# Side-chain changes in a minibinder directed at a Mesorhizobium invasion protein

The target was an invasion protein from an unclassified Mesorhizobium, possibly a single domain of it.

Target sequence: MAGRRFRSATFFTALLLAGGTGAFAQQEPSAEKSGWRLNCAADGKCELGFTQINSGQLVTRLLIYKVGKKIVVEYLVPLGVNLQKGILLQIDGKPAFPTQSLYCEAPGCVGFAPLSPDLLAQLKRGAQLKLAFSPHAGSTFYAFDYPLDGFSAQYAAFLSGVVPAEKPQADAGKGPGKPAESN

The starting binder was a helical miniprotein of 73 residues: MKKYEELRNMSSEELVKFLYEFFKKHGSKYYSKLKKMKNDPDFFDRFLSTALRIINSGNEKALEEYISFFFED

This is the structural model for those sequences.
């Protein structure tokens, strides 16, 4: 019967988990995220992209590019995502924007939304974009998370069509960019 | 049916004719815009590439919405 004296041996080893070891670095299932990157072709045409790759395989992607005078947000999601209920763009828990599914190919299913002024404003000021979909099983929504760090600056570079690899769109700081002094 | 399978094998010129007839079916209001697109081959190539992929997937509703988005303004 010996009750568990273990309990009694309560020393307070609280050690200081303050070491805040982010055991919740639960991104283990999370993909490698590229961040927002501007990619320009040799002819000066640019697109803004964000890819997520897991174990060397593309999982999901967002692209922003011009088609004529319009700007679109294009997504790719894996095959098997339920498209019948639609894919949504949601920033920071605000009301979501609908998208239009377009086609599916081996890499995945592609859809788009207009880059409306309201969507753009939310992307510039937001912290987290969710590319959300509903599972067939009728549970909660699932999402791919896209951090918006750097979006506004990269979008500005996208609009300018900066081609000169000169350097980081330091156009505005074209004089003022202090520090980063150029060693 | 025969739309997407045959379109898959069309030349670019044939596909332009198909899209022109498609625009006429939906009211010729898009024809002048289609003619202007030929003067911007990068726009036309991107638009055409996407349209072909939608057609090959059989999603006719998405094709109509995609076309309308670029040509309703």
């Amino acid at each position: 019967m010996a009750g568990r004296r273990f309990r009694s041996a309560t020393f307070f080893t609280a050690l200081l988990l303050a070491g805040g070891t982010g055991a919740f670095a639960q991104q283990e299932p999370s993909a490698e995220k590229s961040g927002w990157r501007l990619n320009c072709a040799a002819d000066g045409k640019c697109e803004l992209g964000f890819t997520q790759i897991n174990s060397g395989q593309l999982v999901t992607r967002l692209l922003i590019y011009k088609v004529g005078k319009k700007i679109v947000v294009e997504y790719l999601v894996p095959l098997g995502v339920n498209l019948q209920k639609g894919i949504l763009l949601q920033i920071d828990g605000k009301p979501a924007f609908p998208t239009q599914s377009l086609y599916c190919e081996a890499p995945g299913c592609v859809g788009f939304a207009p880059l409306s002024p309201d969507l753009l404003a939310q992307l510039k000021r937001g912290a987290q974009l969710k590319l959300a979909f509903s599972p067939h099983a009728g549970s909660t929504f699932y999402a791919f998370d896209y951090p918006l760090d750097g979006f506004s600056a990269q979008y500005a570079a996208f609009l300018s069509g900066v081609v000169p690899a000169e350097k980081p769109q330091a156009d505005a700081g074209k004089g003022p960019g202090k520090p980063a002094e150029s060693n | 049916m025969k739309k997407y399978e045959e379109l898959r094998n069309m030349s670019s010129e044939e596909l332009v004719k198909f899209l022109y007839e498609f625009f006429k079916k939906h009211g010729s209001k898009y024809y002048s815009k289609l003619k202007k697109m030929k003067n911007d081959p990068d726009f036309f190539d991107r638009f055409l590439s996407t349209a072909l992929r939608i057609i090959n997937s059989g999603n006719e509703k998405a094709l109509e919405e995609y076309i309308s988005f670029f040509f309703e303004d």

The site lay mostly on the target's strands, which presented nonpolar side chains (Val67, Val72, Leu102, Phe112, Pro114) among charged ones (Lys45, Glu47, Lys70, Glu105). The binder met it chiefly through its fourth and fifth helices. Each design was made from, and compared with, the best so far, called the working design. All structures and outcomes were predicted by computation, and none was measured.

## 1. T50G and A62Y

Binder Thr50, in helix 4, grazed target Leu102 and Tyr103, while Ala62, in helix 5, rested on that same leucine. With both mutations, the design scored far below the starting binder and was discarded. No reliable pose emerged. Tyrosine may have been too large for position 62, or glycine may have weakened helix 4.

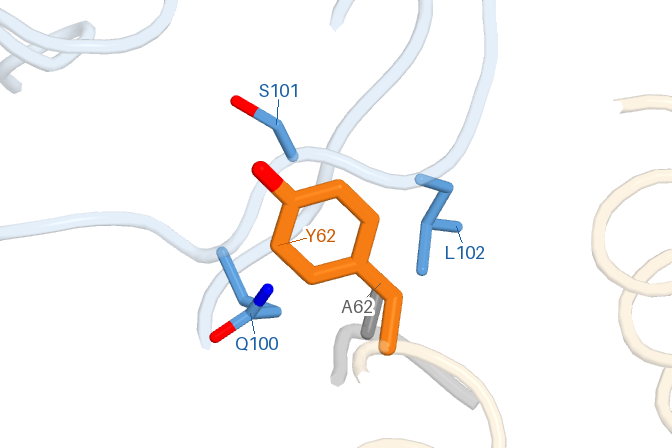
A62Y beside target Gln100, Ser101 and Leu102, with the old side chain in gray, the new one in orange and target residues in blue. Each close-up shows one of several predicted models, with close polar atoms joined by dashes; the text goes by what most predictions agree on, which may be fewer bonds.

## 2. A62G and F70I

Ala62 was now changed together with helix 5 residue Phe70, which lay against target Val67, Lys70 and Val72. The modelled interface improved, and this became the working design. Ile70 retained only the target's Val67, and Gly62 made glancing contact. Binder Asn59 gained a hydrogen bond to the backbone of target Ser101, and the backbone of binder Glu72 gained one to target Lys70. Smaller residues perhaps allowed a closer approach, although neither mutation was tested alone.

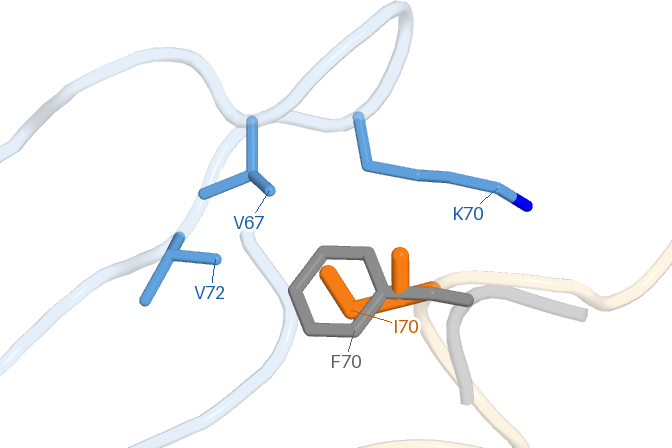
F70I with target Val67, Lys70 and Val72.

## 3. F43S

Binder Phe43, in helix 4, covered target Val67 and the loop residue Gly68. Serine scored above it and was carried forward. Ser43 still touched Val67 and also formed a hydrogen bond to the Gly68 backbone, while binder Met37 came to rest on Val67. Glycine leaves its backbone accessible, which probably suited a short hydroxyl side chain better than a ring.

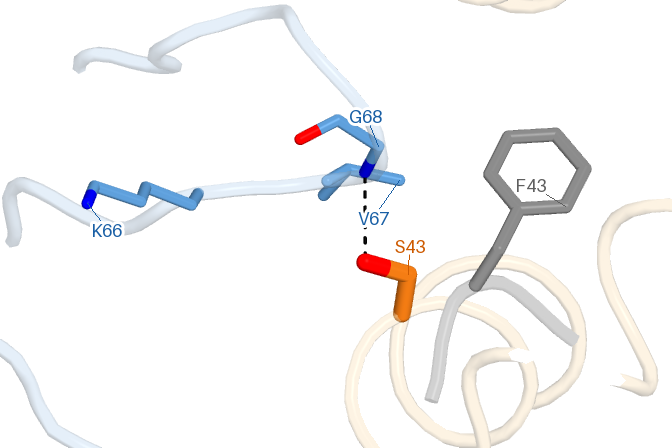
F43S with target Lys66, Val67 and Gly68.

## 4. S43Y and F69A

Binder Ser43 held the bond to target Gly68, and Phe69, in helix 5, sat against target Lys70, Phe112 and Pro114. The modelled interface deteriorated, so the working design stood. Tyr43 spread over target Lys66, Val67 and Gly68 without the hydrogen bond. Ala69 kept a backbone bond to target Lys70 but packed only against Phe112. Either loss could have been responsible.

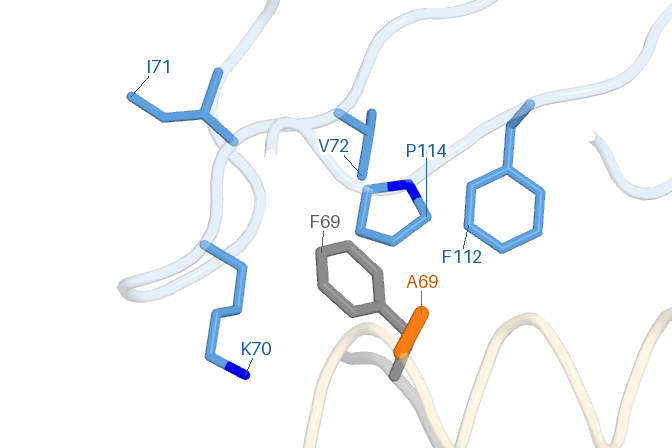
F69A among target Lys70, Ile71, Val72, Phe112 and Pro114.

## 5. S43R

Arginine alone replaced the binder serine that touched target Val67 and bonded to Gly68. This design scored below the working design and was dropped. Arg43 contacted both residues but made no hydrogen bond. Binder Met37 also left Val67, and binder Ser57 lost a bond to the backbone of target Leu102. Polarity evidently did not suffice, and the serine's short reach probably mattered.

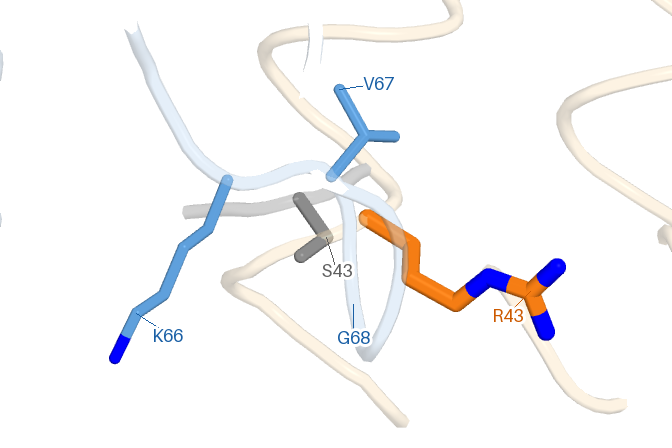
S43R with target Lys66, Val67 and Gly68.

## 6. D42L

Binder Asp42, in helix 4, leaned on target Lys45, close to the like charge of target Asp43. Leucine left the modelled interface essentially unchanged and was not adopted. It lay along target Asp43, Gly44 and Lys45, while binder Arg46 gained contact with that lysine and a bond to the target's Lys66 backbone. Relief from repulsion may have been offset by lost attraction to the lysine.

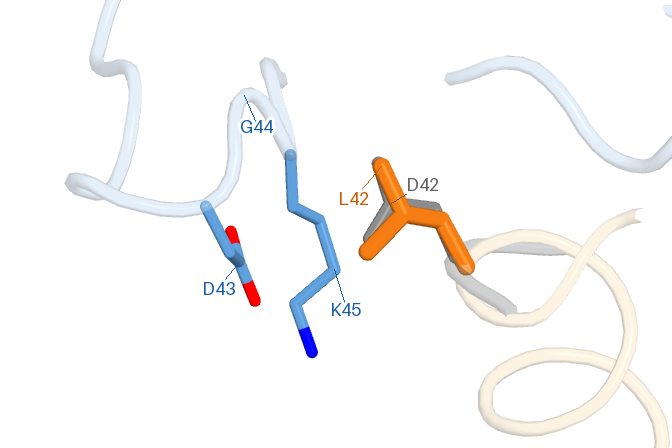
D42L beside target Asp43, Gly44 and Lys45.

## 7. S43P, D45F, Y66W and F69Y

In helix 4, Ser43 bonded to target Gly68 and Asp45 formed a salt bridge with target Lys45. In helix 5, Tyr66 touched target Leu102 and Phe112, and Phe69 touched target Lys70, Phe112 and Pro114. The combination scored below the working design and was set aside.

Trp66 additionally reached target Val67 and Val72, and Tyr69 bonded to the backbones of target Ile71 and Leu115. However, Phe45 found no stable partner, and Pro43 lost the Gly68 bond and may have strained its helix. The losses in helix 4 possibly outweighed any gains in helix 5.

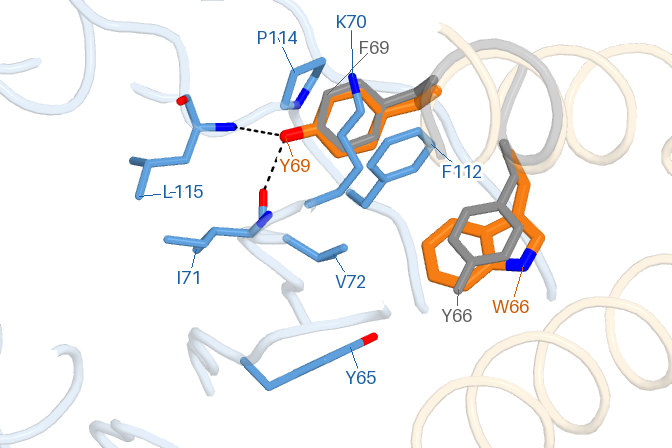
F69Y and Y66W with target Lys70, Ile71, Val72, Phe112, Pro114, Leu115 and Tyr65.

## 8. D45Q, F47M, N59R and I70Y

Binder Asp45 paired with target Lys45, Phe47 brushed target Val67, and Ile70 packed against that valine. Asn59, in a binder loop, bonded to the backbones of target Ser101 and Leu102. The design fell far below the working design and was discarded, yielding no dependable pose. Loss of the asparagine's bonds and renewed bulk at binder position 70 were plausible causes, but neither was isolated.

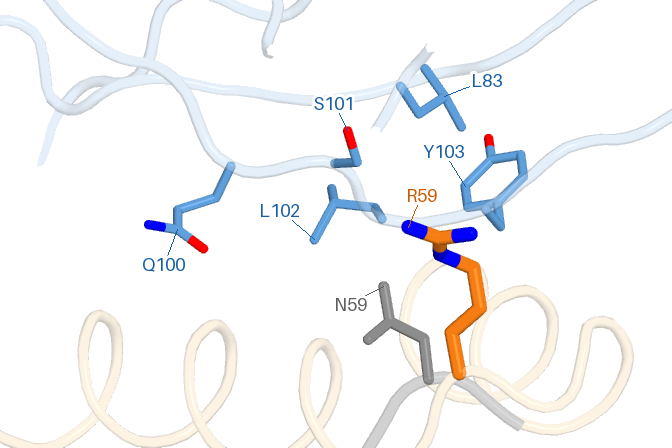
N59R near target Leu83, Gln100, Ser101, Leu102 and Tyr103.

## 9. S12R, Y66F, F69Y and E72S

Binder Ser12, in helix 2, had no lasting target contact. Tyr66 lay on target Leu102 and Phe112, Phe69 lay on target Lys70, Phe112 and Pro114, and the backbone of Glu72 bonded to that lysine. The modelled interface improved, and all four mutations entered the working design.

Tyr69 kept the ring's packing, added target Ile71, and bonded to the backbones of Ile71 and Leu115. Ser72 bonded to target Lys70, Phe66 retained only Phe112, and Arg12 remained uninvolved. Binder Phe47 settled onto target Val67, while the Asp45 salt bridge and the Ser57 bond to target Leu102 disappeared. The tyrosine hydroxyl was a likely contributor, although its similar bonds had not rescued design 7.

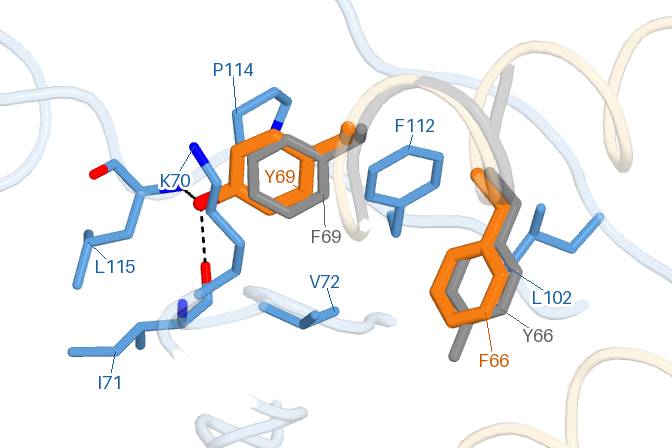
F69Y and Y66F with target Lys70, Ile71, Leu102, Phe112, Pro114 and Leu115.

## 10. D40E, D42G, R46Y and F47L

Binder Asp40, in a loop, skimmed target Gly68. In helix 4, Asp42 touched target Lys45 and Phe47 touched target Val67, while Arg46 lay across target Tyr65 and Val67 and formed a salt bridge with target Glu47. The modelled interface deteriorated, and the mutations were dropped. Tyr46 kept the target's Tyr65 but offered Glu47 only a neutral hydrogen bond. Glu40, Gly42 and Leu47 made marginal contact. Losing the charge pair and thinning the packing around Val67 may both have counted.

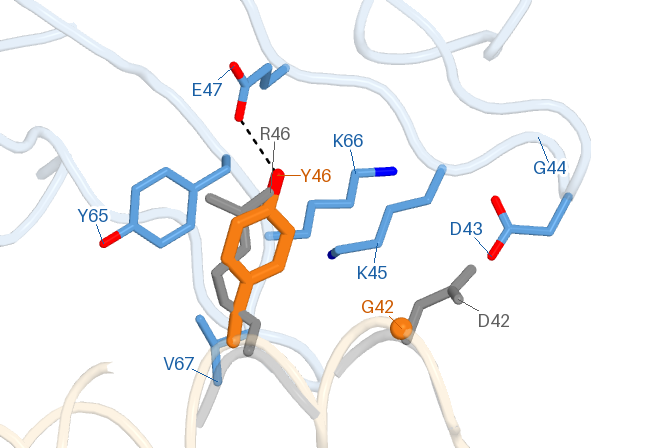
R46Y and D42G with target Asp43, Lys45, Glu47, Tyr65 and Val67.

## 11. T50I and E65A

Binder Thr50 lightly touched target Tyr65 and Leu102, and binder Glu65, in helix 5, lay against target Gln100. The design scored level with the working design, which was retained. Ile50 packed onto the target tyrosine, and Ala65 still met Gln100. The glutamate's charge appeared dispensable, unless the two effects cancelled.

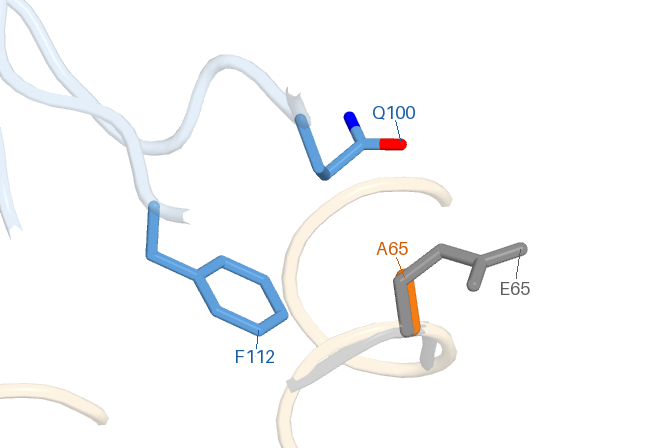
E65A beside target Gln100 and Phe112.

## 12. D42V and S43L

Binder Asp42 contacted target Lys45, and its neighbour Ser43 contacted target Val67 and bonded to Gly68. The nonpolar pair scored below the working design and was not kept. Val42 stayed on the lysine, but Leu43 lost both Val67 and the hydrogen bond. Since position 42 had tolerated leucine, losing the serine was the likelier cause.

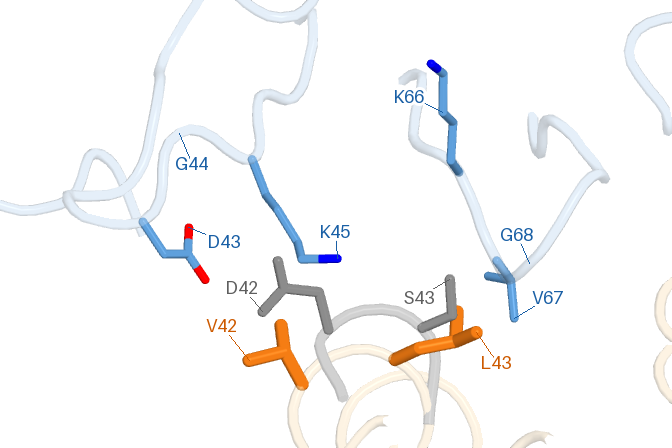
S43L and D42V with target Asp43, Lys45, Val67 and Gly68.

## 13. S43N, R46F, E65V and I70H

Binder Ser43 bonded to target Gly68, Arg46 paired with target Glu47, Glu65 touched target Gln100, and Ile70 touched target Val67. The modelled interface deteriorated sharply, and the design was discarded.

Asn43 scarcely reached Gly68, and Phe46 kept the arginine's packing without its salt bridge. Val65 added target Phe112, and His70 stayed on Val67. Binder Ser57 gained a bond to the target's Cys104 backbone, but Met37, Phe66 and Tyr69 each lost packing. Removing the polar anchors at binder positions 43 and 46 together may have unsettled the wider interface.

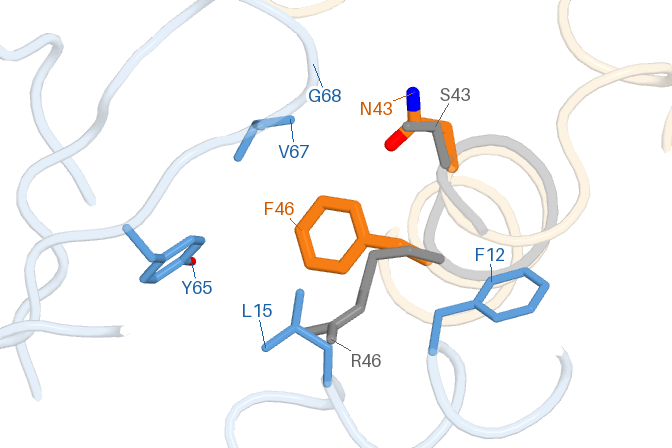
R46F and S43N, with the old binder laid onto the new pose, near target Phe12, Leu15, Tyr65, Val67 and Gly68.

## 14. T50S

Binder Thr50 had only faint contact with target Tyr65 and Leu102. With serine, the design scored much as before, and threonine was retained. Ser50 just grazed the tyrosine, suggesting that the missing methyl group had contributed little.

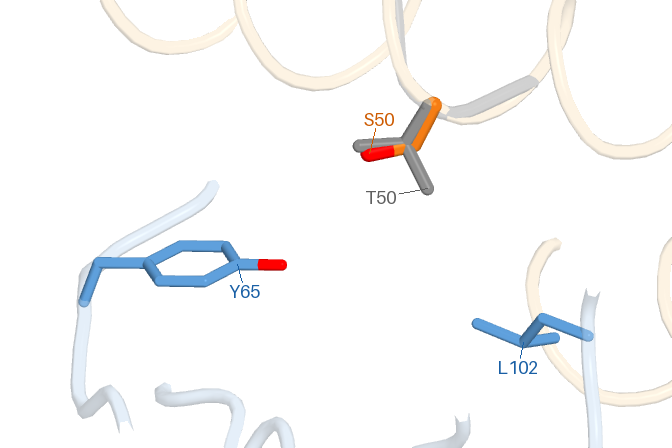
T50S near target Tyr65 and Leu102.

## 15. F23A

Binder Phe23, in helix 2, had no persistent contact with the target. Alanine made no appreciable difference to the modelled interface and was not carried forward. It likewise stayed clear of the target. The backbone of binder Asp73 gained a bond to target Lys70, without evident benefit.

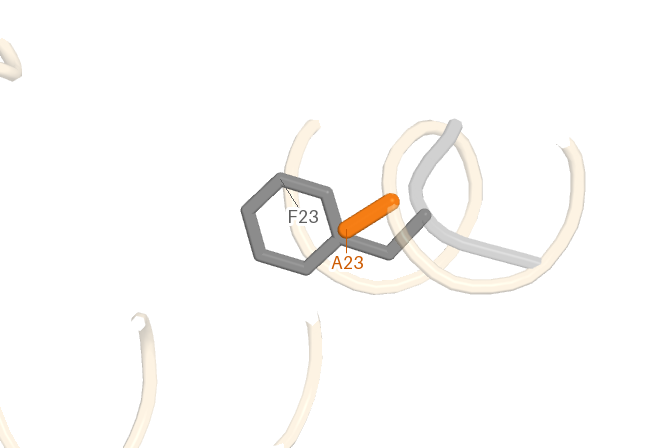
F23A, with no target residue close enough to be drawn.

## 16. R53Y, I54M, S57N and E65D

In helix 4, Arg53 lay on target Tyr103 and formed a salt bridge with Glu105, Ile54 touched target Leu102, and Ser57 touched Tyr103. Binder Glu65 met target Gln100. The design scored below the working design and was set aside.

Tyr53 and Met54 preserved the packing, but the salt bridge vanished, Asp65 hardly reached Gln100, and binder Phe47 and Tyr69 lost contacts. Asn57 bonded to target Glu105 and the Cys104 backbone, and binder Asp40 paired with target Lys45. These gains apparently failed to compensate.

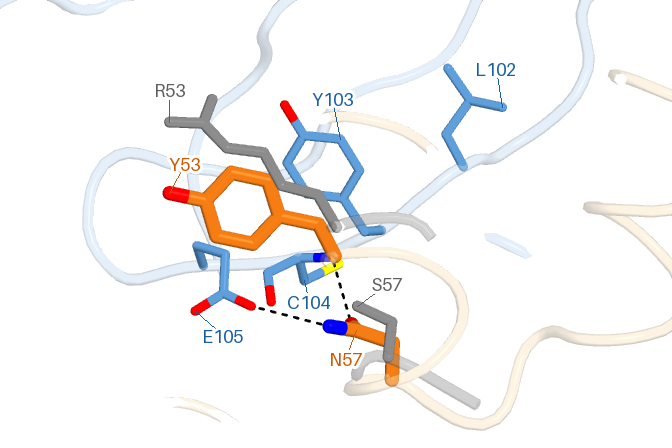
S57N and R53Y with target Leu102, Tyr103, Cys104 and Glu105.

## 17. I54Q and Y69V

Binder Ile54 rested on target Leu102, while Tyr69 packed among target Lys70, Ile71, Phe112 and Pro114 and bonded to the Ile71 and Leu115 backbones. The modelled interface deteriorated, leaving the working design in place. Gln54 kept Leu102 and added a bond to its backbone, but Val69 retained only Phe112 and Pro114. Binder Asn59 also lost its bond to target Ser101. As with alanine earlier, a short side chain probably left the space at position 69 underfilled.

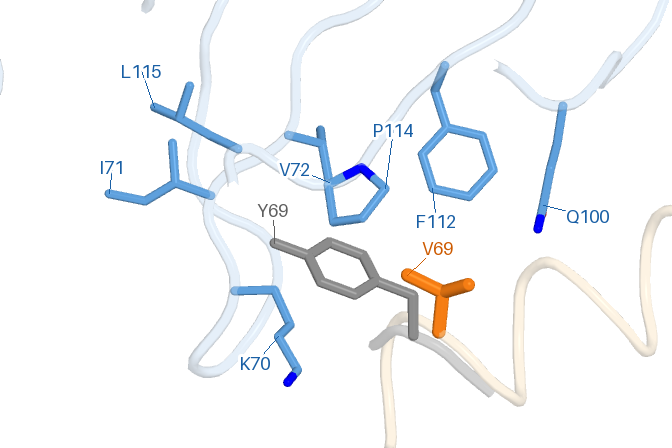
Y69V among target Lys70, Ile71, Phe112, Pro114 and Leu115.

## 18. H26Q and L52R

Neither binder His26, in helix 2, nor Leu52, in helix 4, engaged the target consistently. The design scored about the same as the working design and was not adopted. Gln26 and Arg52 were equally uninvolved, which probably explained the lack of effect.

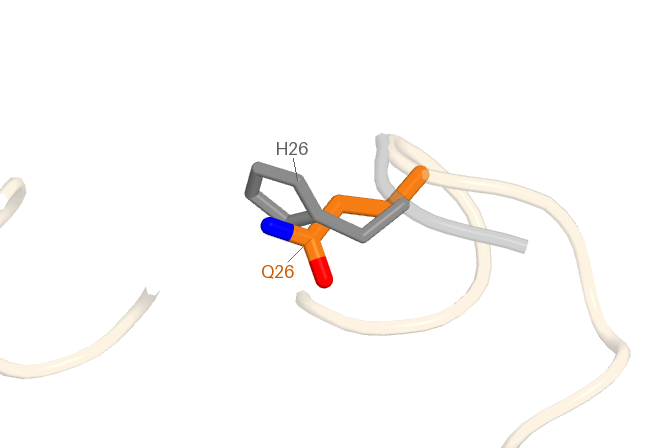
H26Q, with no target residue near enough to be shown.

## The best design and the target's preferences

Design 9 was the best overall. It carried S12R, F43S, A62G, Y66F, F69Y, F70I and E72S, and scored far above the starting binder, with a confidently predicted interface.

Final sequence: MKKYEELRNMSREELVKFLYEFFKKHGSKYYSKLKKMKNDPDSFDRFLSTALRIINSGNEKGLEEFISYIFSD

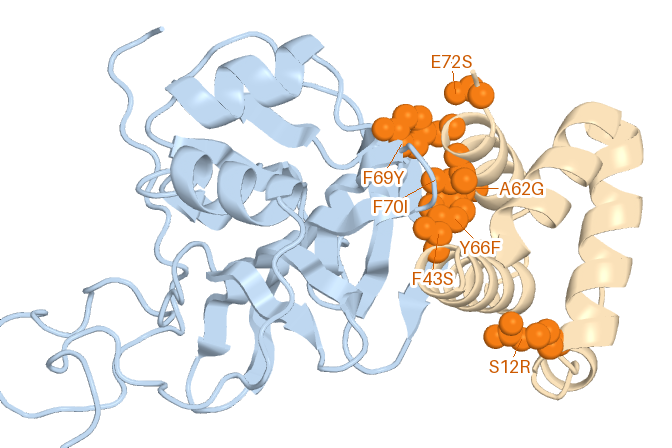
The final complex, with the target in pale blue, the binder in pale orange and side chains that differ from the start as orange spheres.

The predictions favored a binder that combined nonpolar packing with hydrogen bonds to the target's backbone. The clearest preference was for serine at binder position 43, bonding to target Gly68, since every design that replaced it scored lower. Tyrosine at position 69 packed beside target Phe112 and Pro114 while bonding to Ile71 and Leu115, and Asn59 bonded to target Ser101 and Leu102.

Nonpolar binder residues covered target Val67 (Met37, Phe47 and Ile70), Leu102 (Ile54) and Phe112 (Phe66). Binder Arg46 and Arg53 supplied positive charge opposite target Glu47 and Glu105. Apart from Ser43, these preferences rested on contacts and combined mutations, and were therefore less certain. Binder positions 23, 26, 42, 50, 52 and 65 each tolerated at least one substitution.

The predictions argued against larger side chains at binder position 43 and, more tentatively, against bulk at 62, aromatic rings at 70, short side chains at 69, and neutral replacements for the two arginines. Extra contacts seldom helped when an existing polar anchor was lost in the same design.